# Binder variants against putidaredoxin

The target is bacterial putidaredoxin: MSSIQINVTDRDGVRTEGVEWKDFESLMECLTRNKFPILATCGGNASCSTCHSYLDQKTFVKTGGTNEEEEDLLEMLDDTRHDNSRLTCQVEWSEDLDGAEIEIAPEW

The starting minibinder is: SGEMVVEIIYRNNGDPERSFEEFFDVFRRRKRRLRENGASPRELDRLRLSFKHMFRLYMLYRRDGVSPEMLLRLGQ

Folding the sequences together gives this model.
Amino acid sequence: MSSIQINVTDRDGVRTEGVEWKDFESLMECLTRNKFPILATCGGNASCSTCHSYLDQKTFVKTGGTNEEEEDLLEMLDDTRHDNSRLTCQVEWSEDLDGAEIEIAPEW
Amino acid sequence: SGEMVVEIIYRNNGDPERSFEEFFDVFRRRKRRLRENGASPRELDRLRLSFKHMFRLYMLYRRDGVSPEMLLRLGQ
């Protein structure tokens, strides 16, 4: 079992450093396990907005960017959508993501 | 249409996350049906834009307090 550490900024602007992200979970599952306000009502199928977050640019590029199903949802959220938006249920663990900066997006 | 937005709001007791999930689920089902029937990219784009407009109506309710009755008038 491997893990990396990431930094998470919540909707109130509070940054938590050194959040442990384990290799068996998606980014959304990591955030949920660490009690961030991610409801995950859709079970990670890119059908809800609660896991919408911004990744720092280097991390965004490393993840390969958005997929088609994700884009369908993100286009509905155009008031809060940024170029570096992801649904964190779609972000898989990778050792390359160590030190990532994750900002949980505002509710729509 | 404003009717669809209002129905979704009532079915989900105004819960914003559940309303959004149903809204998006309806969108995906209609998109799938259109694709299975050989819809052109233009037809799929019209569906997407239609749902973006309906989502904006929902946001008037959620953010600005616009009543469901007014949504019906605005969404015709």
């Amino acid at each position: 079992m491997s893990s990396i550490q990431i930094n998470v900024t919540d909707r109130d602007g509070v940054r938590t450093e050194g959040v442990e992200w384990k290799d068996f979970e998606s980014l959304m599952e990591c955030l949920t396990r660490n009690k961030f306000p991610i409801l995950a009502t859709c079970g990670g199928n890119a059908s809800c907005s609660t896991c919408h977050s911004y990744l720092d640019q280097k991390t965004f590029v490393k993840t390969g960017g958005t997929n088609e199903e994700e884009e369908d949802l993100l286009e509905m959220l155009d008031d809060t959508r940024h170029d570096n938006s992801r649904l964190t249920c779609q972000v898989e663990w990778s050792e390359d993501l160590d030190g990532a900066e994750i900002e949980i997006a505002p509710e729509w | 249409s404003g009717e669809m937005v209002v129905e979704i709001i009532y079915r989900n007791n105004g819960d914003p996350e559940r309303s959004f999930e149903e809204f998006f689920d309806v969108f995906r089902r209609r998109k799938r049906r259109l694709r299975e029937n050989g819809a052109s990219p233009r037809e799929l784009d019209r569906l997407r834009l239609s749902f973006k407009h309906m989502f904006r109506l929902y946001m008037l309710y959620r953010r600005d307090g616009v009543s469901p009755e007014m949504l019906l008038r605005l969404g015709q």

All structures and effects on binding are computed, and none is measured experimentally.

## The target's Thr41 loop and Met76 patch

The first step makes the binder replacements Glu17→Ser + Glu21→Leu + Lys52→Trp. Originally, Glu17 touches target Thr50, Glu21 hydrogen-bonds to target Thr41 and Cys42, and Lys52 pairs with target Asp78. Predicted binding is greatly reduced, and the starting design remains the parent. No reliable pose emerges, so the loss of polar contacts is only a possible cause.

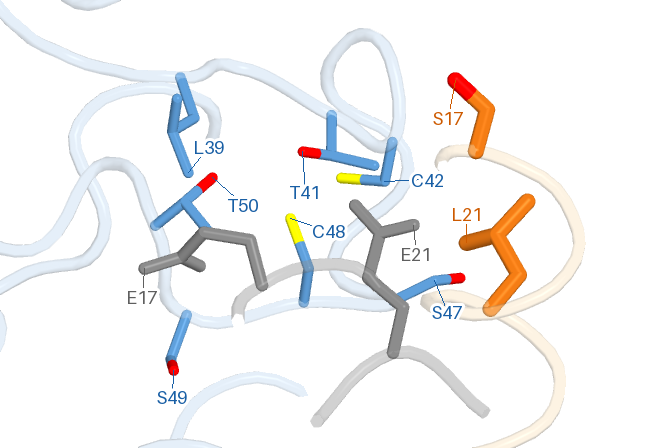
Glu17→Ser + Glu21→Leu near target Thr41, Cys42 and Thr50, with old side chains gray, new ones orange and target residues blue. These views use one predicted model apiece and draw its polar contacts as dashes; only those that persist from model to model count as bonds in the text.

Phe27→Tyr alters a ring lying against target Asp72 and Met76. It is predicted to stabilize the complex greatly and becomes the parent. Tyrosine keeps that packing and adds a hydrogen bond to target Glu75, while the pose shifts to give salt bridges from binder Arg28 to target Asp72 and binder Lys31 to target Glu75. The hydroxyl probably helps anchor the ring on this acidic helix.

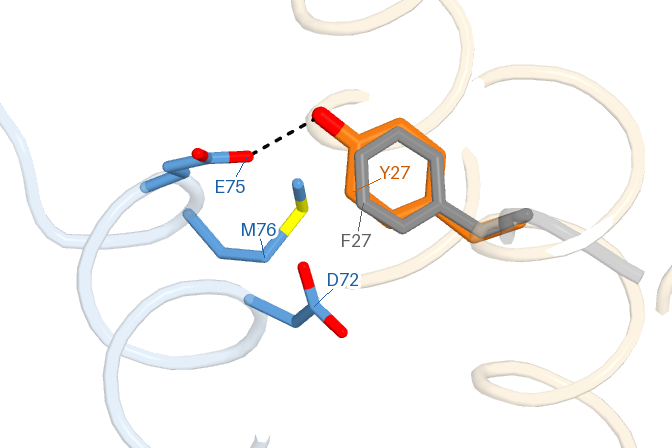
Phe27→Tyr beside target Asp72, Glu75 and Met76.

Phe24→Met + Phe55→His replaces rings that both touch target Met76, the first also reaching target Asp72 and Leu73 and the second target Leu77. Predicted binding is improved, and both are carried forward. Met24 retains its predecessor's partners, while His55 stays on target Met76 and hydrogen-bonds to target Ser49. Either flexible packing or the new polar contact could be responsible.

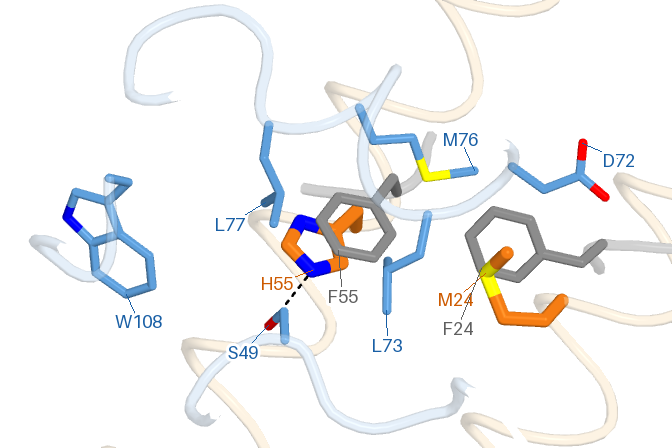
Phe24→Met + Phe55→His with target Ser49, Leu73 and Met76.

## The target's acidic helix and adjoining loop

Glu17→Ile + Lys31→Ile changes a glutamate now resting on target Thr41 and Cys42 and a lysine bridging target Asp72 and Glu75. Predicted binding is sharply reduced. In a shifted pose, Ile17 has no lasting partner, and Ile31 meets the acids without balancing their charge, a likely penalty.

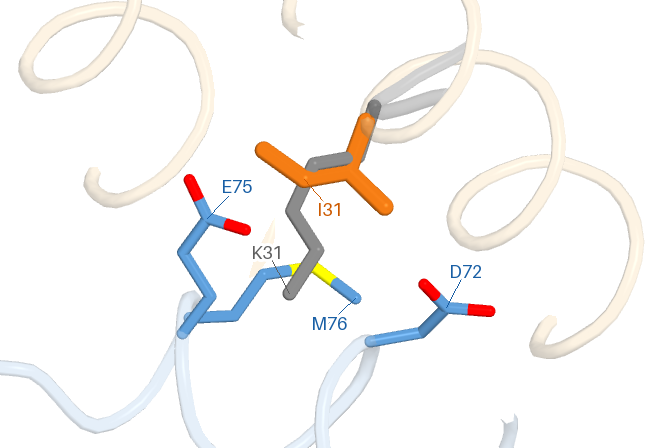
Lys31→Ile beside target Asp72 and Glu75.

In Arg28→His + His55→Gln, the outgoing arginine bonds to target Asp72 and the Glu69 backbone, and the outgoing histidine to target Ser49. The pair is predicted to destabilize the complex strongly. As the binder shifts, His28 keeps the backbone bond but lacks the salt bridge, and Gln55 bonds to the target Met76 backbone. Losing a positive charge here may explain part of the result.

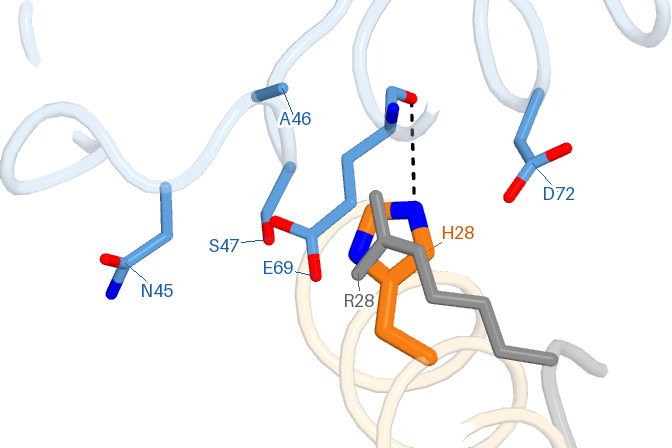
Arg28→His near target Ala46, Glu69 and Asp72.

Tyr27→Met removes the ring that lies on target Asp72 and Met76 and hydrogen-bonds to target Glu75. This replacement alone greatly reduces predicted binding. The variant cannot be placed reliably, suggesting that a flexible nonpolar chain is a poor substitute for the ring and its hydroxyl.

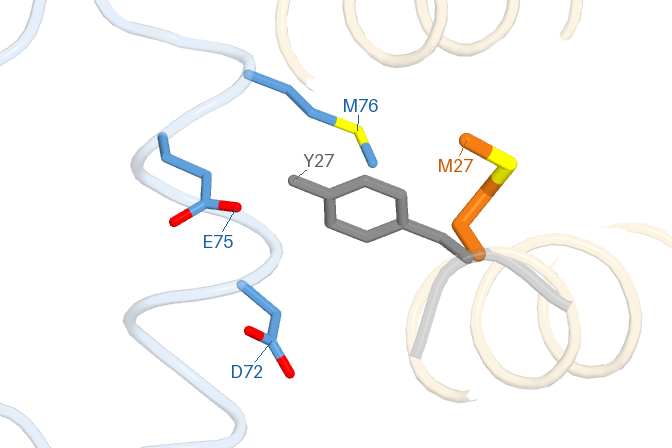
Tyr27→Met with target Asp72, Glu75 and Met76.

The next step is Lys31→Glu + Lys52→Arg + Arg62→Val. In the parent, Lys31 pairs with target Asp72 and Glu75, Lys52 pairs with target Asp78 and Asp79, and Arg62 touches target Leu39. Predicted binding is much reduced. No dependable pose is found, although repulsion between binder Glu31 and the acidic helix is plausible.

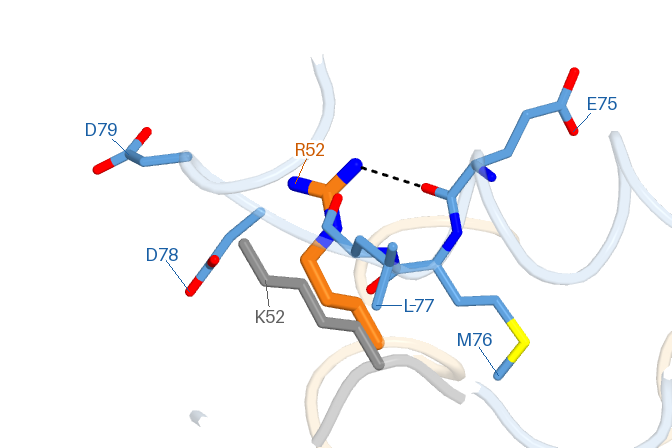
Lys52→Arg near target Met76, Asp78 and Asp79.

## The target's cysteine-bearing loop and C-terminus

Met59→Tyr replaces a residue that only grazes target Ser49, Thr50 and Trp108. Predicted binding is essentially unchanged, so the parent stays. Tyr59 packs against target Thr50 and Trp108 and hydrogen-bonds to target Glu107; the contacts do not explain why this brings no benefit.

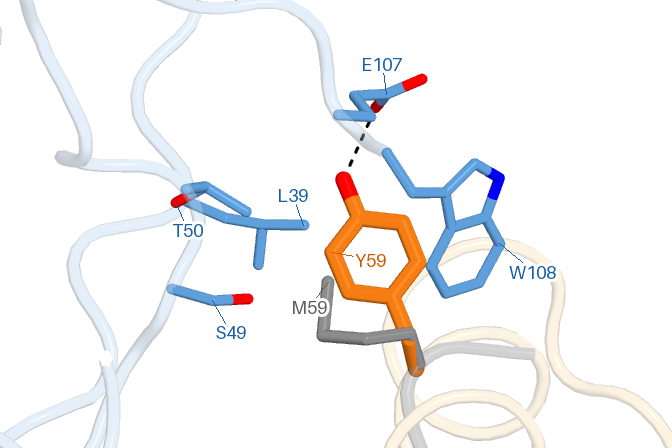
Met59→Tyr with target Thr50, Glu107 and Trp108.

Glu17→Val + Phe51→Asp alters the glutamate on target Thr41 and Cys42 and a ring on target Met76. A large destabilization is predicted. Val17 retains only target Thr41, and Asp51 scarcely reaches the methionine. A carboxylate probably suits this nonpolar spot amid acids poorly, though its effect is not isolated.

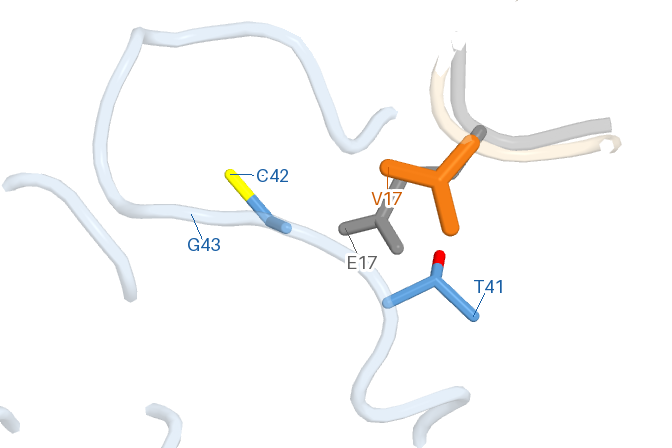
Glu17→Val beside target Thr41 and Cys42.

Glu17→Gly + Phe20→Tyr changes the same glutamate and a ring contacting target Ser47, Cys48 and Leu73. Predicted binding is reduced. Gly17 makes no persistent contact, Tyr20 keeps only target Leu73, and binder His55 loses its bond to target Ser49, suggesting a looser fit along the loop.

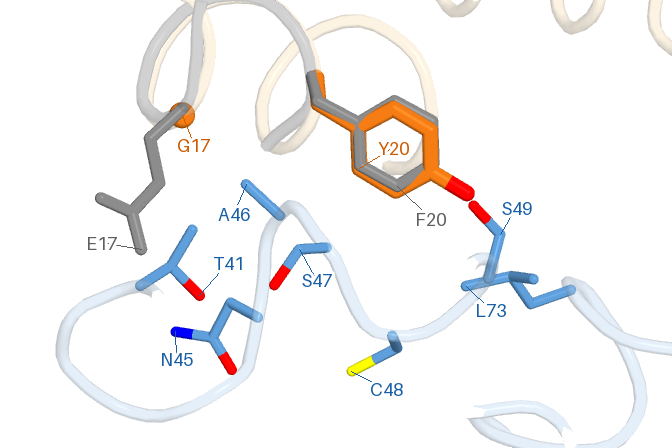
Glu17→Gly + Phe20→Tyr near target Thr41, Ser47, Cys48 and Leu73.

Phe20→Tyr + Arg28→Glu repeats that ring replacement and changes the arginine bonded to target Glu69 and Asp72. Together they are predicted to destabilize the complex severely. The pose is uncertain, but binder Glu28 would likely be repelled by those acids.

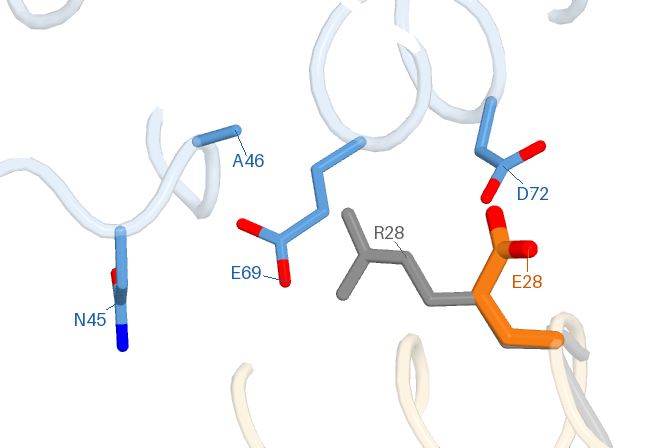
Arg28→Glu with target Glu69 and Asp72.

Arg56→Trp exchanges a side chain resting on target Trp108. Predicted binding is about the same, and the replacement is not kept. Trp56 touches the same partner, so either broad, flat group may serve.

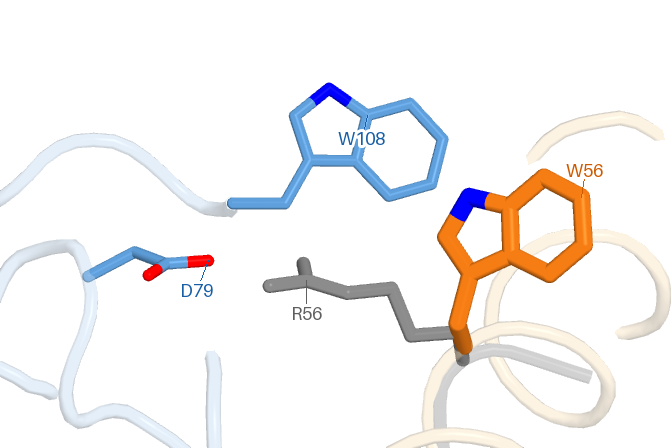
Arg56→Trp near target Asp79 and Trp108.

His55→Arg + Arg56→Glu involves the histidine at target Ser49 and Met76 and the arginine at target Trp108. Predicted binding is greatly reduced. Arg55 gains salt bridges to target Asp78 and Asp79, but binder Lys52 loses its link to the latter and Glu56 finds no stable partner. The new bridges may merely compete with existing ones, while Glu56 adds negative charge near an acidic loop.

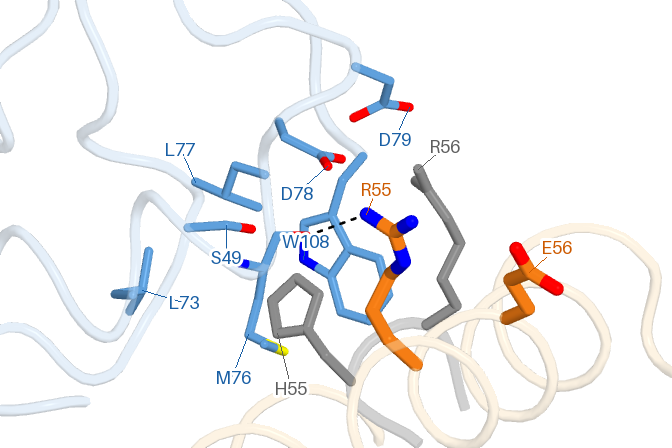
His55→Arg + Arg56→Glu with target Ser49, Asp78, Asp79 and Trp108.

## The target's Leu39–Thr50 stretch

Arg62→Asn shortens the residue touching target Leu39. This leaves predicted binding effectively unchanged, and the parent is retained. Asn62 hydrogen-bonds to target Thr41 instead, apparently an even trade.

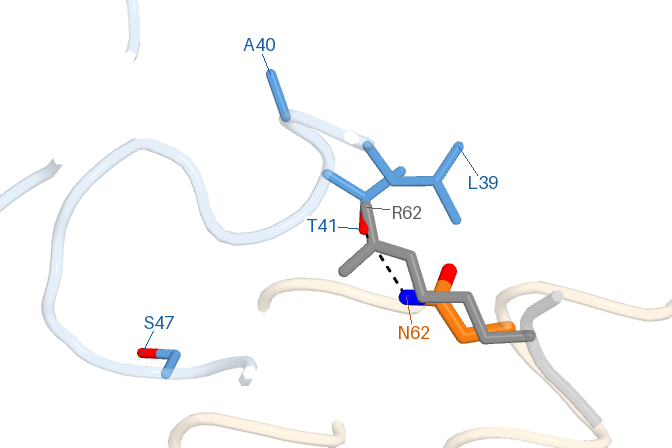
Arg62→Asn beside target Leu39 and Thr41.

Glu17→Asn + Lys31→Asn puts amides in place of the glutamate at target Thr41 and Cys42 and the lysine at target Asp72 and Glu75. The step is predicted to destabilize the complex strongly. Asn17 only brushes the loop and Asn31 holds no contact, consistent with a need for charge at one or both positions.

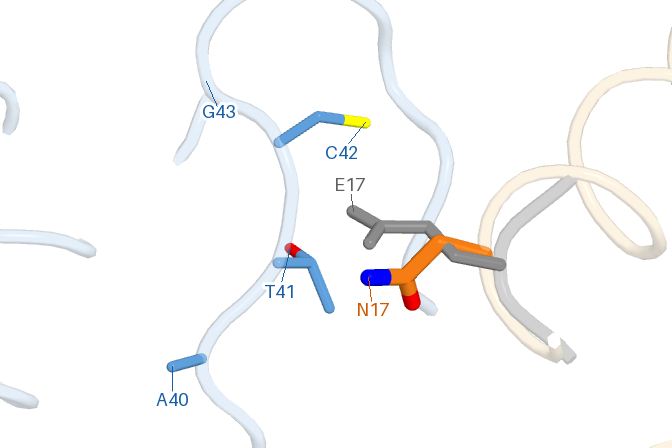
Glu17→Asn near target Ala40, Thr41 and Cys42.

Glu17→Asp + Glu21→Lys shortens the acid on target Thr41 and Cys42 and reverses the charge of a residue hydrogen-bonded to target Asn45. Predicted binding is about unchanged, and neither is adopted. Both new residues make only glancing contact, suggesting that the old contacts are dispensable and that charge may matter more than packing at position 17.

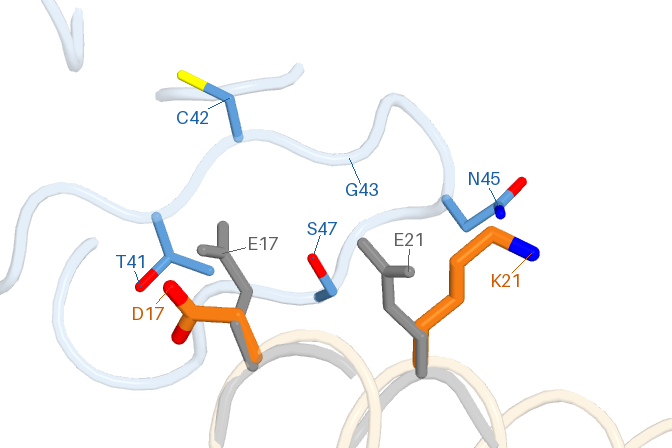
Glu17→Asp + Glu21→Lys with target Thr41, Cys42 and Asn45.

Phe20→Leu + Arg62→Val replaces the ring on target Ser47, Cys48 and Leu73 and the arginine on target Leu39. Predicted binding is improved, giving a new parent. Leu20 keeps the loop contacts, and Val62 meets target Thr41. Binder Met24 now reaches target Ser47, whose backbone replaces target Ser49 as the partner of binder His55. Smaller side chains may let the loop settle closer.

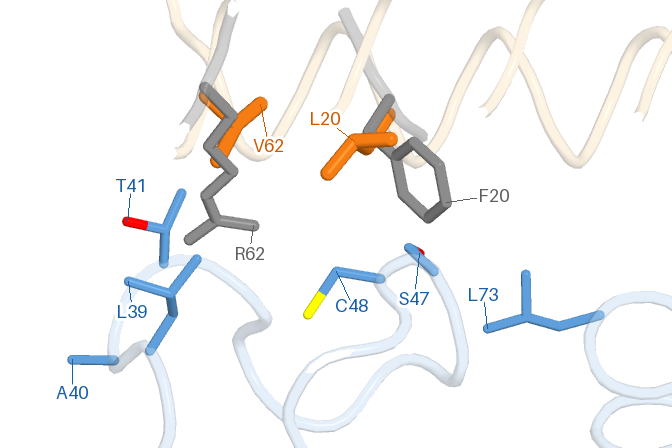
Phe20→Leu + Arg62→Val near target Leu39, Thr41, Ser47 and Cys48.

In Leu20→Gly + Glu21→Arg + Arg63→Met, the old leucine touches target Ser47 and Cys48, the glutamate target Asn45, and the arginine target Leu39, Glu107 and Trp108. The combination is predicted to stabilize the complex and is kept. Gly20 and Arg21 hardly contact the target, while Met63 lies against target Leu39 and Thr50. Nonpolar packing or extra room at position 20 could contribute, but the contacts do not settle the cause.

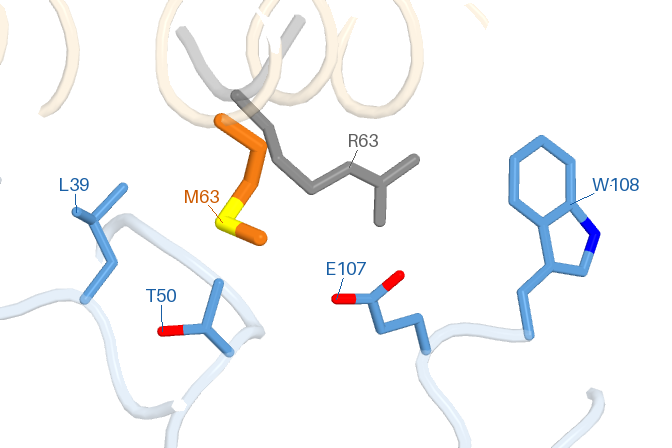
Arg63→Met with target Leu39, Thr50, Glu107 and Trp108.

## The whole interface

The best design carries Phe20→Gly + Glu21→Arg + Phe24→Met + Phe27→Tyr + Phe55→His + Arg62→Val + Arg63→Met, and its predicted binding is greatly improved over the start.

Its sequence is: SGEMVVEIIYRNNGDPERSGREFMDVYRRRKRRLRENGASPRELDRLRLSFKHMHRLYMLYVMDGVSPEMLLRLGQ

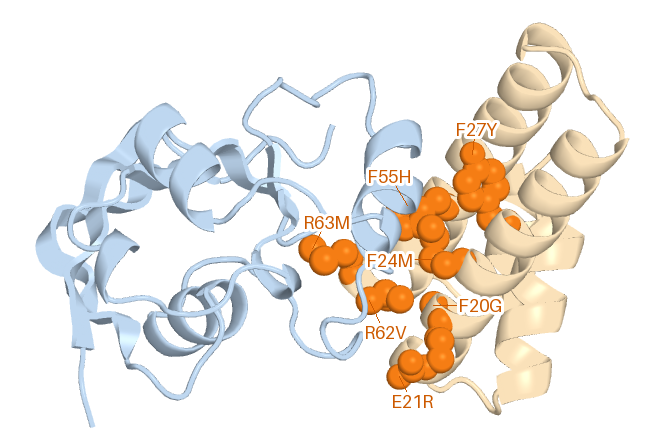
The final complex, with the target pale blue, the binder pale orange and side chains that differ from the start as orange spheres.

The predictions favor a binder that surrounds target Met76 with nonpolar and aromatic side chains and meets the nearby acids with positive charges. Binder Phe23, Met24, Tyr27, Phe51 and His55 supply the packing. Tyr27 has the clearest support, outperforming both phenylalanine and methionine as a single change. Binder Arg28 and Lys31 face target Asp72 and Glu75, while binder Arg48, Lys52 and Arg56 face target Asp78 and Asp79.

Combined replacements suggest, less firmly, an acid at binder position 17, something smaller than phenylalanine at 20, histidine at 55 and a nonpolar residue at 63. Positions 56, 59 and 62 tolerate the single replacements tried, so extra contacts need not help. The predictions disfavor losing Tyr27, as well as combinations that remove the positive charge at 28 or 31, put tyrosine at 20, or introduce acids opposite the target's acidic surface.